# Design review: an antibody Fv against FliJ

The binder covers a mostly helical surface of the flagellar export protein FliJ from Paracoccaceae, where exposed aliphatic and aromatic side chains lie alongside arginines. Nothing here is measured in a lab: structures are predicted, and each effect is judged from the computed interface.

Target sequence: MKDRRLRQLLVLTDLIRDRSLENLRRAAAERDLTRALIAGLEAPPASDLPALAAAQVALSYQRWADERRRELNMQLARQMVSVAQRQAEARLAFGRAEVLHRLATPGRR

Starting Fv: VH: QITLKESGPTLVKPTQTLTLTCTVSGFSLTDNGVNWIRQPPGKALEWLGVISIVGEKSYNAAFMSRLTITKDNSKNQVVLTMNNMDPVDTATYYCARAFGPVELSPLDYWGQGTLVTVSS VL: DIQMTQSPSSLSASVGDRVTITCKASQDIDYNLAWYQQKPGKAPKLLIYDVISRATGVPDRFSGSGYGTDFTFTISSLQPEDIATYFCQQYDSSPATFGQGTKLEIK

This is the structural model for those sequences.
């Protein structure tokens, strides 16, 4: 294979690999934000209320937070699938780039 | 079905007091707070204040001196009172439901709004 | 008060285009950011809250991203019914504040 054509293939393959890493990073960031939202539900809003009013707010918050947690867990499950898919795509893109780099380097496998 | 509806006068003279009533349905005022927001014609939305599930009020400091929000849980009503109206207060006024029991929150359901015109 | 600055103030796009609107907060608001759609003569409608969560019944083409001070709202494939003004809102600190809006038109 001519050196110029191989260099062009290497550039393209490296770009595809870099794009797959960016896609994975983006999916992981979304998952991590959803995890942070779930964690944030553990602490009810702070308030400067009398004990009875504070108890009423806490009870209402707990009911709302339980429903919100169910929704976020469903979202998290979908995001975990998306991350796994982006991981598989990145592994494939890395494998292809590694093969081409070996072909461009004499004596390498 | 969750609904909110604003009612009250649509024309107010300068210096008069505006009173608007928000009637809610499909949820309890003990489960969600209610906000008041206005939108002057062609301008950005302005948050006026909120009344919490336990009746605690929080007002935008820019309006605090002339603004009162009250509610009646049994009537499903939230009332906005704004004193000393001026032509610059001409706007569409909305009530909106707070997302859950938190005072400062997204607003998941809005009323249709009512245009209040302040002029001589 | 936290100032919310949207870009652009208006934009024109074709059906099927990807549309991106940005919102910048004058201080860190963590994830306390929502997006609204407002059609002429109508009340705002909540689309996205907590940066990434779609409100009930909101189509998949609407999405959000960001954290802290820089936030992005995206329509992946513009539809004719998406003609509206879009606003961001922060609910991190009182008073709640809104962006000035982005008017979206179809070419």
């Amino acid at each position: 294979m001519k050196d110029r054509r191989l260099r062009q293939l290497l550039v393209l393959t490296d770009l595809i690999r870099d794009r797959s890493l960016e896609n994975l990073r983006r999916a992981a960031a979304e998952r991590d934000l959803t995890r942070a939202l779930i964690a944030g539900l553990e602490a009810p809003p702070a308030s400067d209320l009398p004990a009875l009013a504070a108890a009423q707010v806490a009870l209402s918050y707990q009911r709302w937070a339980d429903e919100r947690r169910r929704e976020l867990n469903m979202q998290l499950a979908r995001q975990m699938v998306s991350v796994a898919q982006r991981q598989a795509e990145a592994r494939l893109a890395f494998g292809r780039a590694e093969v081409l780099h070996r072909l461009a380097t004499p004596g390498r496998r | 079905q969750i609904t909110l509806k604003e009612s009250g006068p649509t024309l107010v003279k300068p210096t008069q007091t505006l009173t608007l009533t928000c009637t809610v349905s499909g949820f309890s005022l003990t489960d969600n707070g209610v906000n008041w927001i206005r939108q002057p014609p062609g301008k950005a939305l302005e948050w006026l204040g909120v009344i919490s599930i336990v009746g605690e009020k929080s007002y935008n400091a820019a309006f605090m001196s002339r603004l009162t929000i009250t509610k009646d849980n049994s009537k499903n009503q939230v009332v906005l009172t704004m004193n000393n109206m001026d032509p610059v207060d001409t706007a569409t006024y909305y009530c909106a439901r707070a997302f859950g029991p938190v005072e400062l929150s997204p607003l998941d359901y809005w009323g249709q709004g009512t245009l209040v015109t302040v002029s001589s | 008060d936290i100032q919310m600055t949207q870009s652009p103030s208006s934009l024109s796009a074709s059906v099927g285009d990807r549309v991106t609107i940005t919102c910048k907060a004058s201080q860190d608001i963590d994830y306390n950011l929502a997006w609204y759609q407002q059609k002429p003569g109508k009340a705002p409608k909540l689309l996205i809250y907590d940066v990434i969560s779609r409100a009930t019944g909101v189509p998949d083409r609407f999405s959000g991203s960001g954290y802290g001070t820089d936030f992005t709202f995206t329509i992946s494939s513009l539809q004719p019914e998406d003609i509206a003004t879009y606003f961001c809102q922060q609910y991190d600190s009182s008073p709640a504040t809104f962006g000035q809006g982005t008017k979206l038109e179809i070419k």

Numbering runs sequentially along each chain and follows no antibody scheme. At the start, the heavy chain lies over target L49, V57, Y61 and W64, and the light chain meets target L33, L37 and R68. Each step builds on the best design so far.

Step 1. The heavy-chain V54L/light-chain Y49N variant is predicted to be a far weaker binder than the starting design. Heavy-chain V54 rests on target L49, A53 and V57, while light-chain Y49, a framework residue, lies against target R68 and hydrogen bonds to it. The variant cannot be placed reliably, and the effects of the two changes cannot be separated.

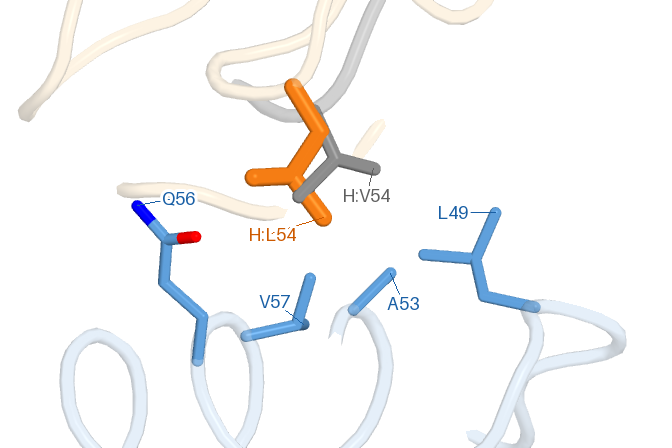
Heavy-chain V54L near target L49, A53, Q56 and V57, with the old side chain gray, the new one orange and target residues blue. Dashes in these pictures mark polar contacts in a single prediction; the text counts only contacts that most of the models share.

Step 2. The heavy-chain E56G/light-chain D92K variant gains predicted affinity, and both changes are carried forward. In CDR-H2, glycine gives up the glutamate's contact with target L49, while position 92 in CDR-L3 has no stable contact before or after. Removing two acidic groups may help, but the contacts do not explain the gain.

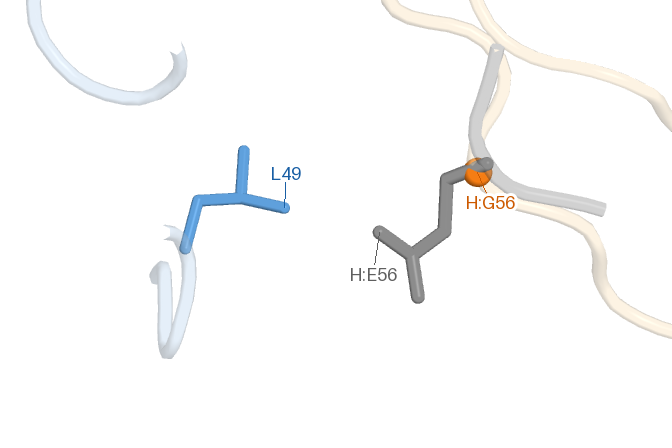
Heavy-chain E56G beside target L49.

Step 3. The heavy-chain S52L variant's modelled affinity is lower than that of the best design so far. Neither side chain at this CDR-H2 position engages the target steadily, but nearby heavy-chain V54 loses touch with target L49. The bulkier leucine may disturb the loop.

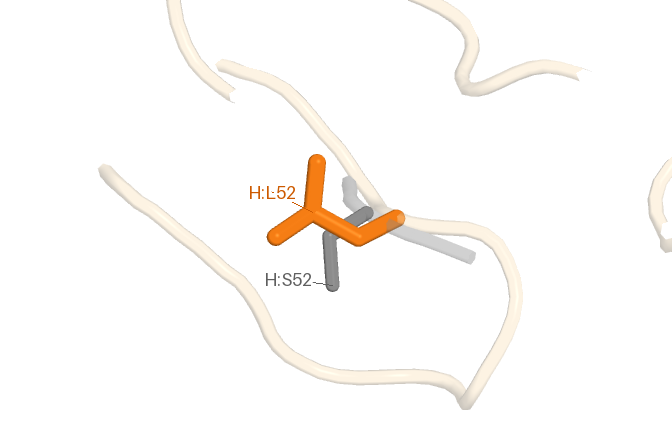
Heavy-chain S52L, with no target residue near enough to draw.

Step 4. The light-chain Y31F/I52Y variant is predicted to be a much weaker binder than the best design so far. Y31 in CDR-L1 covers target L33 and L37, and I52 in CDR-L2 also meets L33. With a hydroxyl removed from one and a ring introduced at the other, no dependable complex emerges, and this step alone cannot assign the cause.

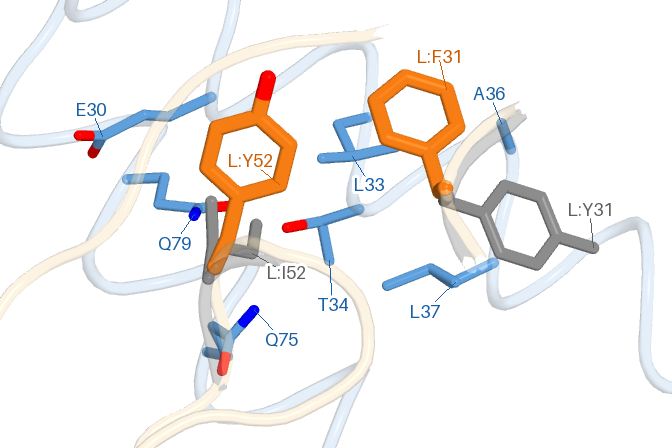
Light-chain Y31F/I52Y overlaid on the earlier pose, near target E30, L33, A36 and L37.

Step 5. The light-chain Y49A variant loses much of its predicted affinity. Alanine offers target R68 neither the tyrosine's packing surface nor its hydrogen bond, and the binder docks differently. This suggests that the tyrosine helps set the Fv's orientation.

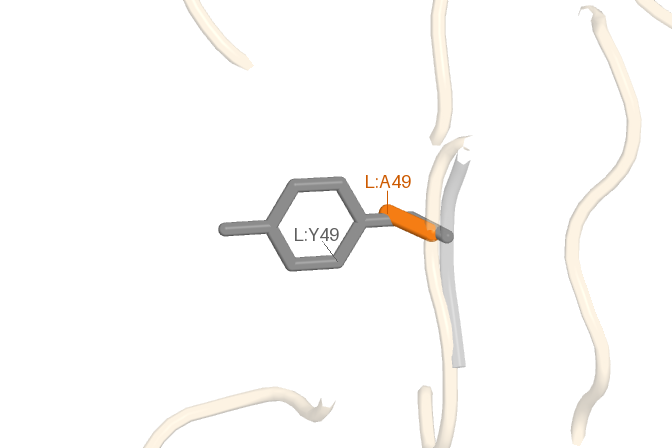
Light-chain Y49A, with the old binder overlaid on the new pose and no target residue near enough to draw.

Step 6. The heavy-chain P101S/light-chain I52K variant's computed affinity is far below that of the best design so far. P101 in CDR-H3 sits against target S60, Y61 and W64, and light-chain I52 against target L33. The variant has no trustworthy placement. Serine may loosen the loop, or lysine may suit the leucine surface poorly.

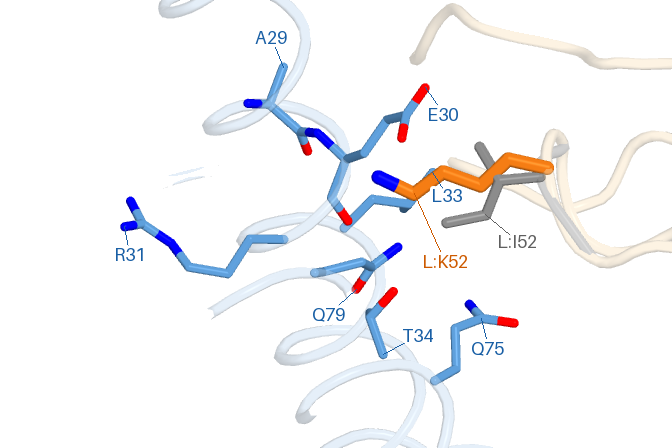
Light-chain I52K overlaid on the earlier pose, near target E30, L33, T34 and Q75.

Step 7. The heavy-chain G100I variant is predicted to be a far weaker binder than the best design so far. Glycine only grazes target W64, whereas isoleucine lies against both Y61 and W64. However, heavy-chain V102 loses target Y61 and light-chain Y31 loses target L33, so the branched side chain may gain its contacts by displacing others.

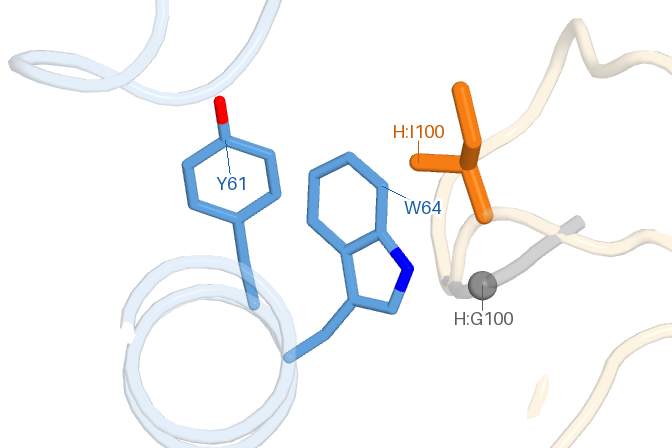
Heavy-chain G100I beside target Y61 and W64.

Step 8. The light-chain I52Y variant loses a great deal of predicted affinity. Isoleucine rests on target L33, and with tyrosine the model finds no convincing arrangement, perhaps because the ring is too large. This change alone could account for step 4, leaving the effect of light-chain Y31F unknown.

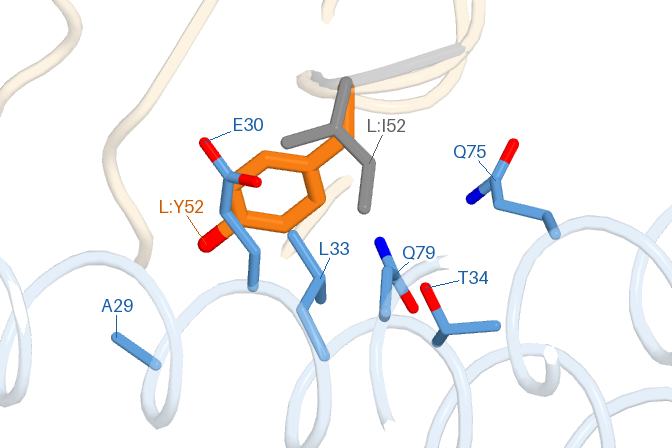
Light-chain I52Y overlaid on the earlier pose, near target E30, L33, T34 and Q79.

Step 9. The heavy-chain G100R variant's modelled affinity is higher than that of the best design so far, and the change is kept. Arginine lies against target W64, which glycine hardly reaches. A flexible, cationic side chain can pair well with an indole ring, which may explain the gain. Heavy-chain V54 loses target L49 here too, so that contact alone is unlikely to explain step 3.

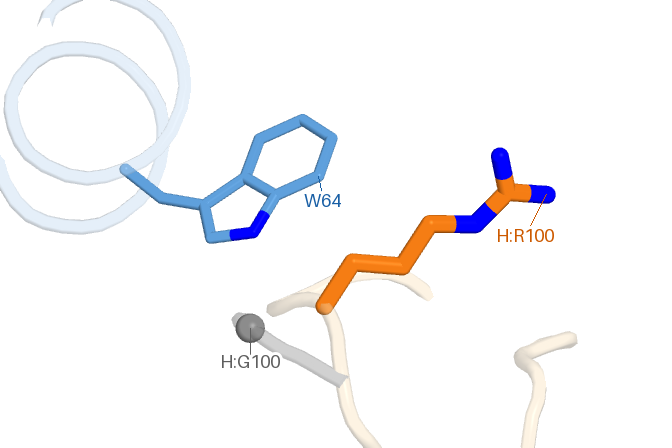
Heavy-chain G100R beside target W64.

Step 10. The heavy-chain R100F variant is predicted to be a much weaker binder than the best design so far. Replacing the arginine on target W64 leaves no reliable complex. A rigid ring apparently cannot stand in for it, even next to an aromatic partner.

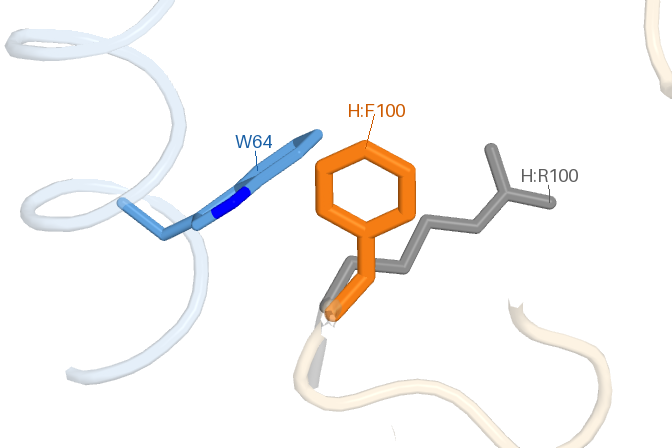
Heavy-chain R100F overlaid on the earlier pose, beside target W64.

Step 11. The heavy-chain R100Y/light-chain Y31G variant loses predicted affinity sharply. It replaces the arginine on target W64 and removes the ring covering target L33, A36 and L37, and its placement is uncertain. The result fits step 10, although either change could be responsible.

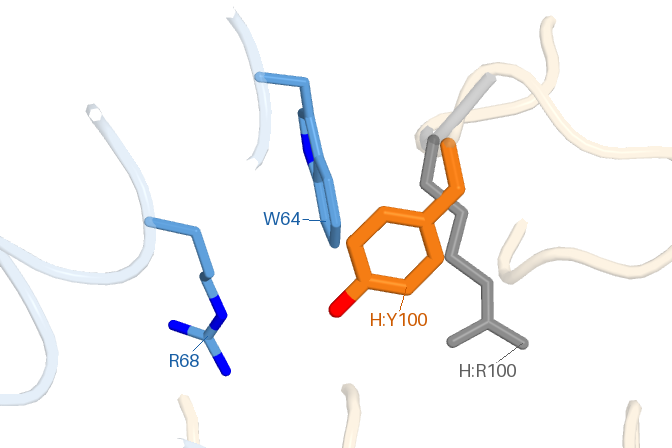
Heavy-chain R100Y overlaid on the earlier pose, near target W64 and R68.

Step 12. The heavy-chain F99P/R100I variant's computed affinity is lower than that of the best design so far. Both old residues touch target W64, neither replacement holds a stable contact, and the binder shifts to another pose. Proline may reshape CDR-H3, but its effect is entangled with the loss of arginine.

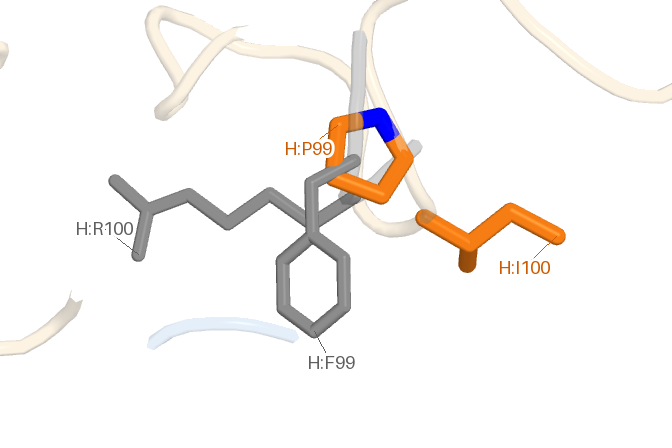
Heavy-chain F99P/R100I, with the old binder overlaid on the new pose and no target residue near enough to draw.

Step 13. The heavy-chain G56Q variant is predicted to bind about as well as the best design so far, and glycine stays. Glutamine restores a contact with target L49, which seems to contribute little.

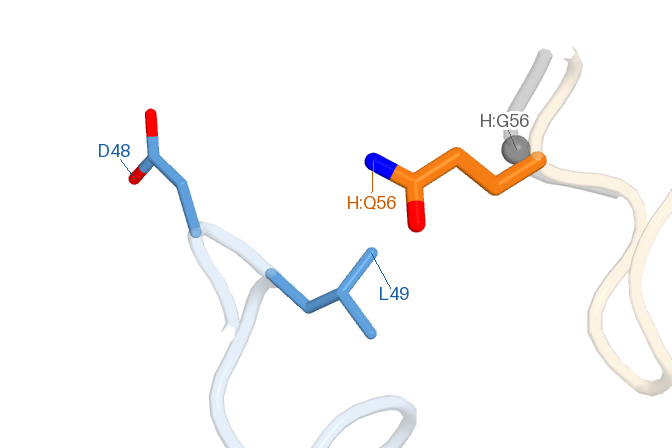
Heavy-chain G56Q near target D48 and L49.

Step 14. The light-chain D50Q variant loses much of its predicted affinity. This CDR-L2 position still meets target L37, but its salt bridge to target R68 becomes a hydrogen bond, and heavy-chain V102 loses target Y61. The negative charge appears to matter more than hydrogen bonding alone.

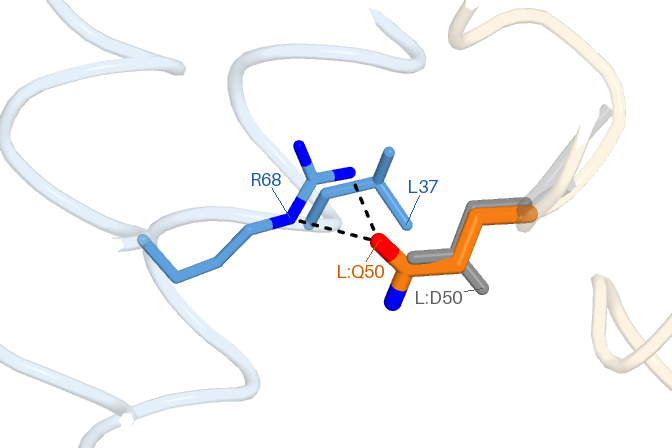
Light-chain D50Q near target L37 and R68.

Step 15. The light-chain Y31L variant's modelled affinity is far lower than that of the best design so far. Tyrosine spans target L33, A36 and L37, while the leucine variant cannot be docked with confidence. Hydrophobicity alone seems insufficient, and the ring's breadth or its hydroxyl may be needed.

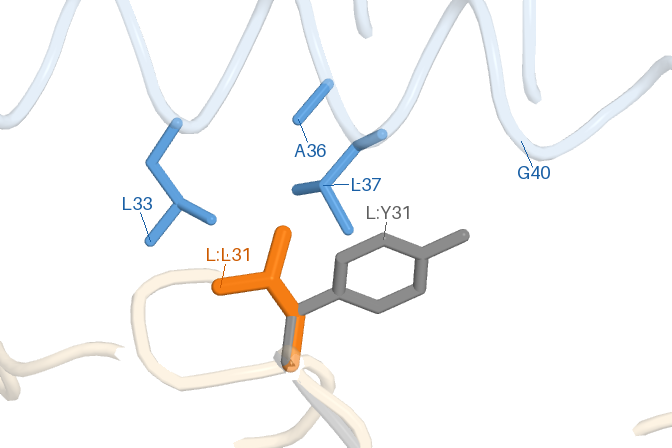
Light-chain Y31L overlaid on the earlier pose, near target L33, A36, L37 and G40.

Step 16. The light-chain D50P variant is predicted to be a far weaker binder than the best design so far. Proline retains the contact with target L37 but cannot form the salt bridge to target R68. The hydrogen bond from light-chain Y49 to that arginine also gives way to one involving backbone. As in step 14, the missing charge is a likely cause.

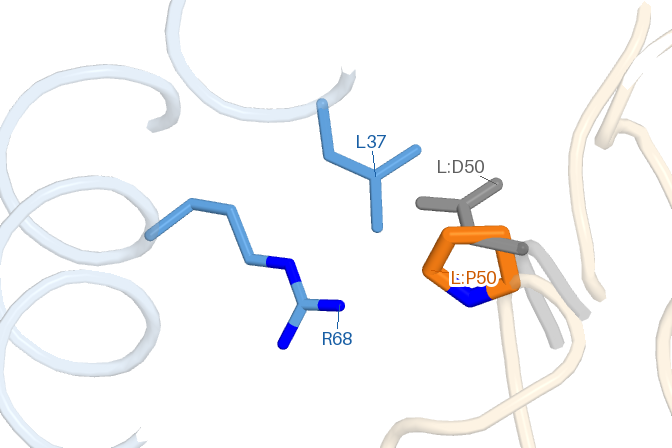
Light-chain D50P near target L37 and R68.

Step 17. The light-chain K92R variant roughly keeps its predicted affinity, and lysine stays. Neither residue contacts the target steadily and both are positive, which fits the lack of effect.

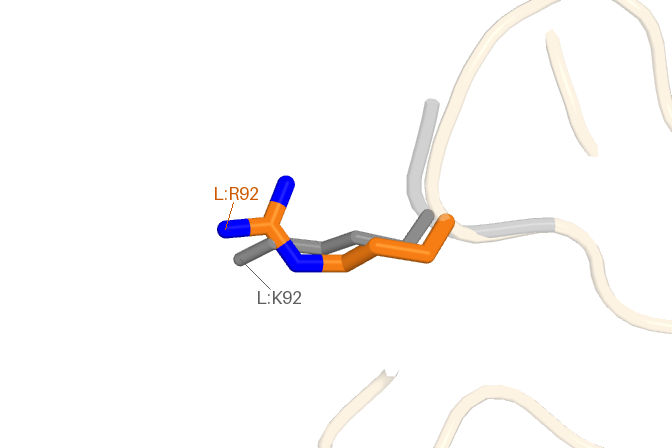
Light-chain K92R, with no target residue near enough to draw.

Step 18. The heavy-chain F99S variant's computed affinity is higher than that of the best design so far, and the change is kept. Phenylalanine rests on target W64, which serine only brushes, and heavy-chain R100 now comes close to the like-charged target R68. These contacts do not explain the gain, though a smaller neighbor may give R100 room to settle.

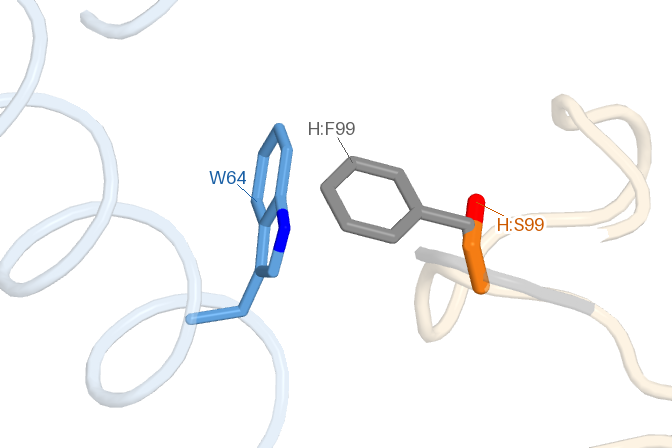
Heavy-chain F99S beside target W64.

The best design overall comes from step 18 and carries heavy-chain E56G/F99S/G100R with light-chain D92K. It is predicted to bind far more strongly than the starting Fv, and its interface is modelled with confidence.

Final Fv: VH: QITLKESGPTLVKPTQTLTLTCTVSGFSLTDNGVNWIRQPPGKALEWLGVISIVGGKSYNAAFMSRLTITKDNSKNQVVLTMNNMDPVDTATYYCARASRPVELSPLDYWGQGTLVTVSS VL: DIQMTQSPSSLSASVGDRVTITCKASQDIDYNLAWYQQKPGKAPKLLIYDVISRATGVPDRFSGSGYGTDFTFTISSLQPEDIATYFCQQYKSSPATFGQGTKLEIK

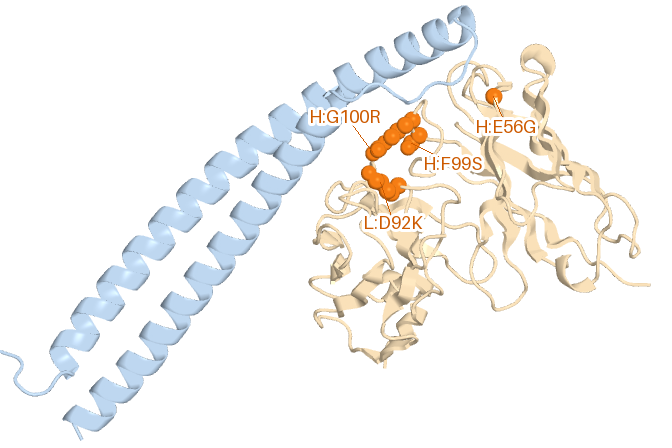
The whole final complex, with the target pale blue, the binder pale orange and side chains that differ from the start as orange spheres.

On this surface, the predictions favor a light chain that holds target R68 with an acid at position 50 and tyrosine at 49, and covers the patch around target L33 and L37 with tyrosine at 31 and isoleucine at 52. In the heavy chain, they favor arginine at 100 against target W64, with a small serine at 99. Heavy-chain P101 and V102 cover target Y61, and heavy-chain I53 and V54 cover target V57, although none of these is tested alone. Contact with target L49 appears dispensable.

In the light chain, the predictions argue against neutralizing D50, removing the ring of Y31 or Y49, or putting tyrosine at 52. In the heavy chain, they argue against leucine at 52, and against isoleucine or an aromatic ring at 100.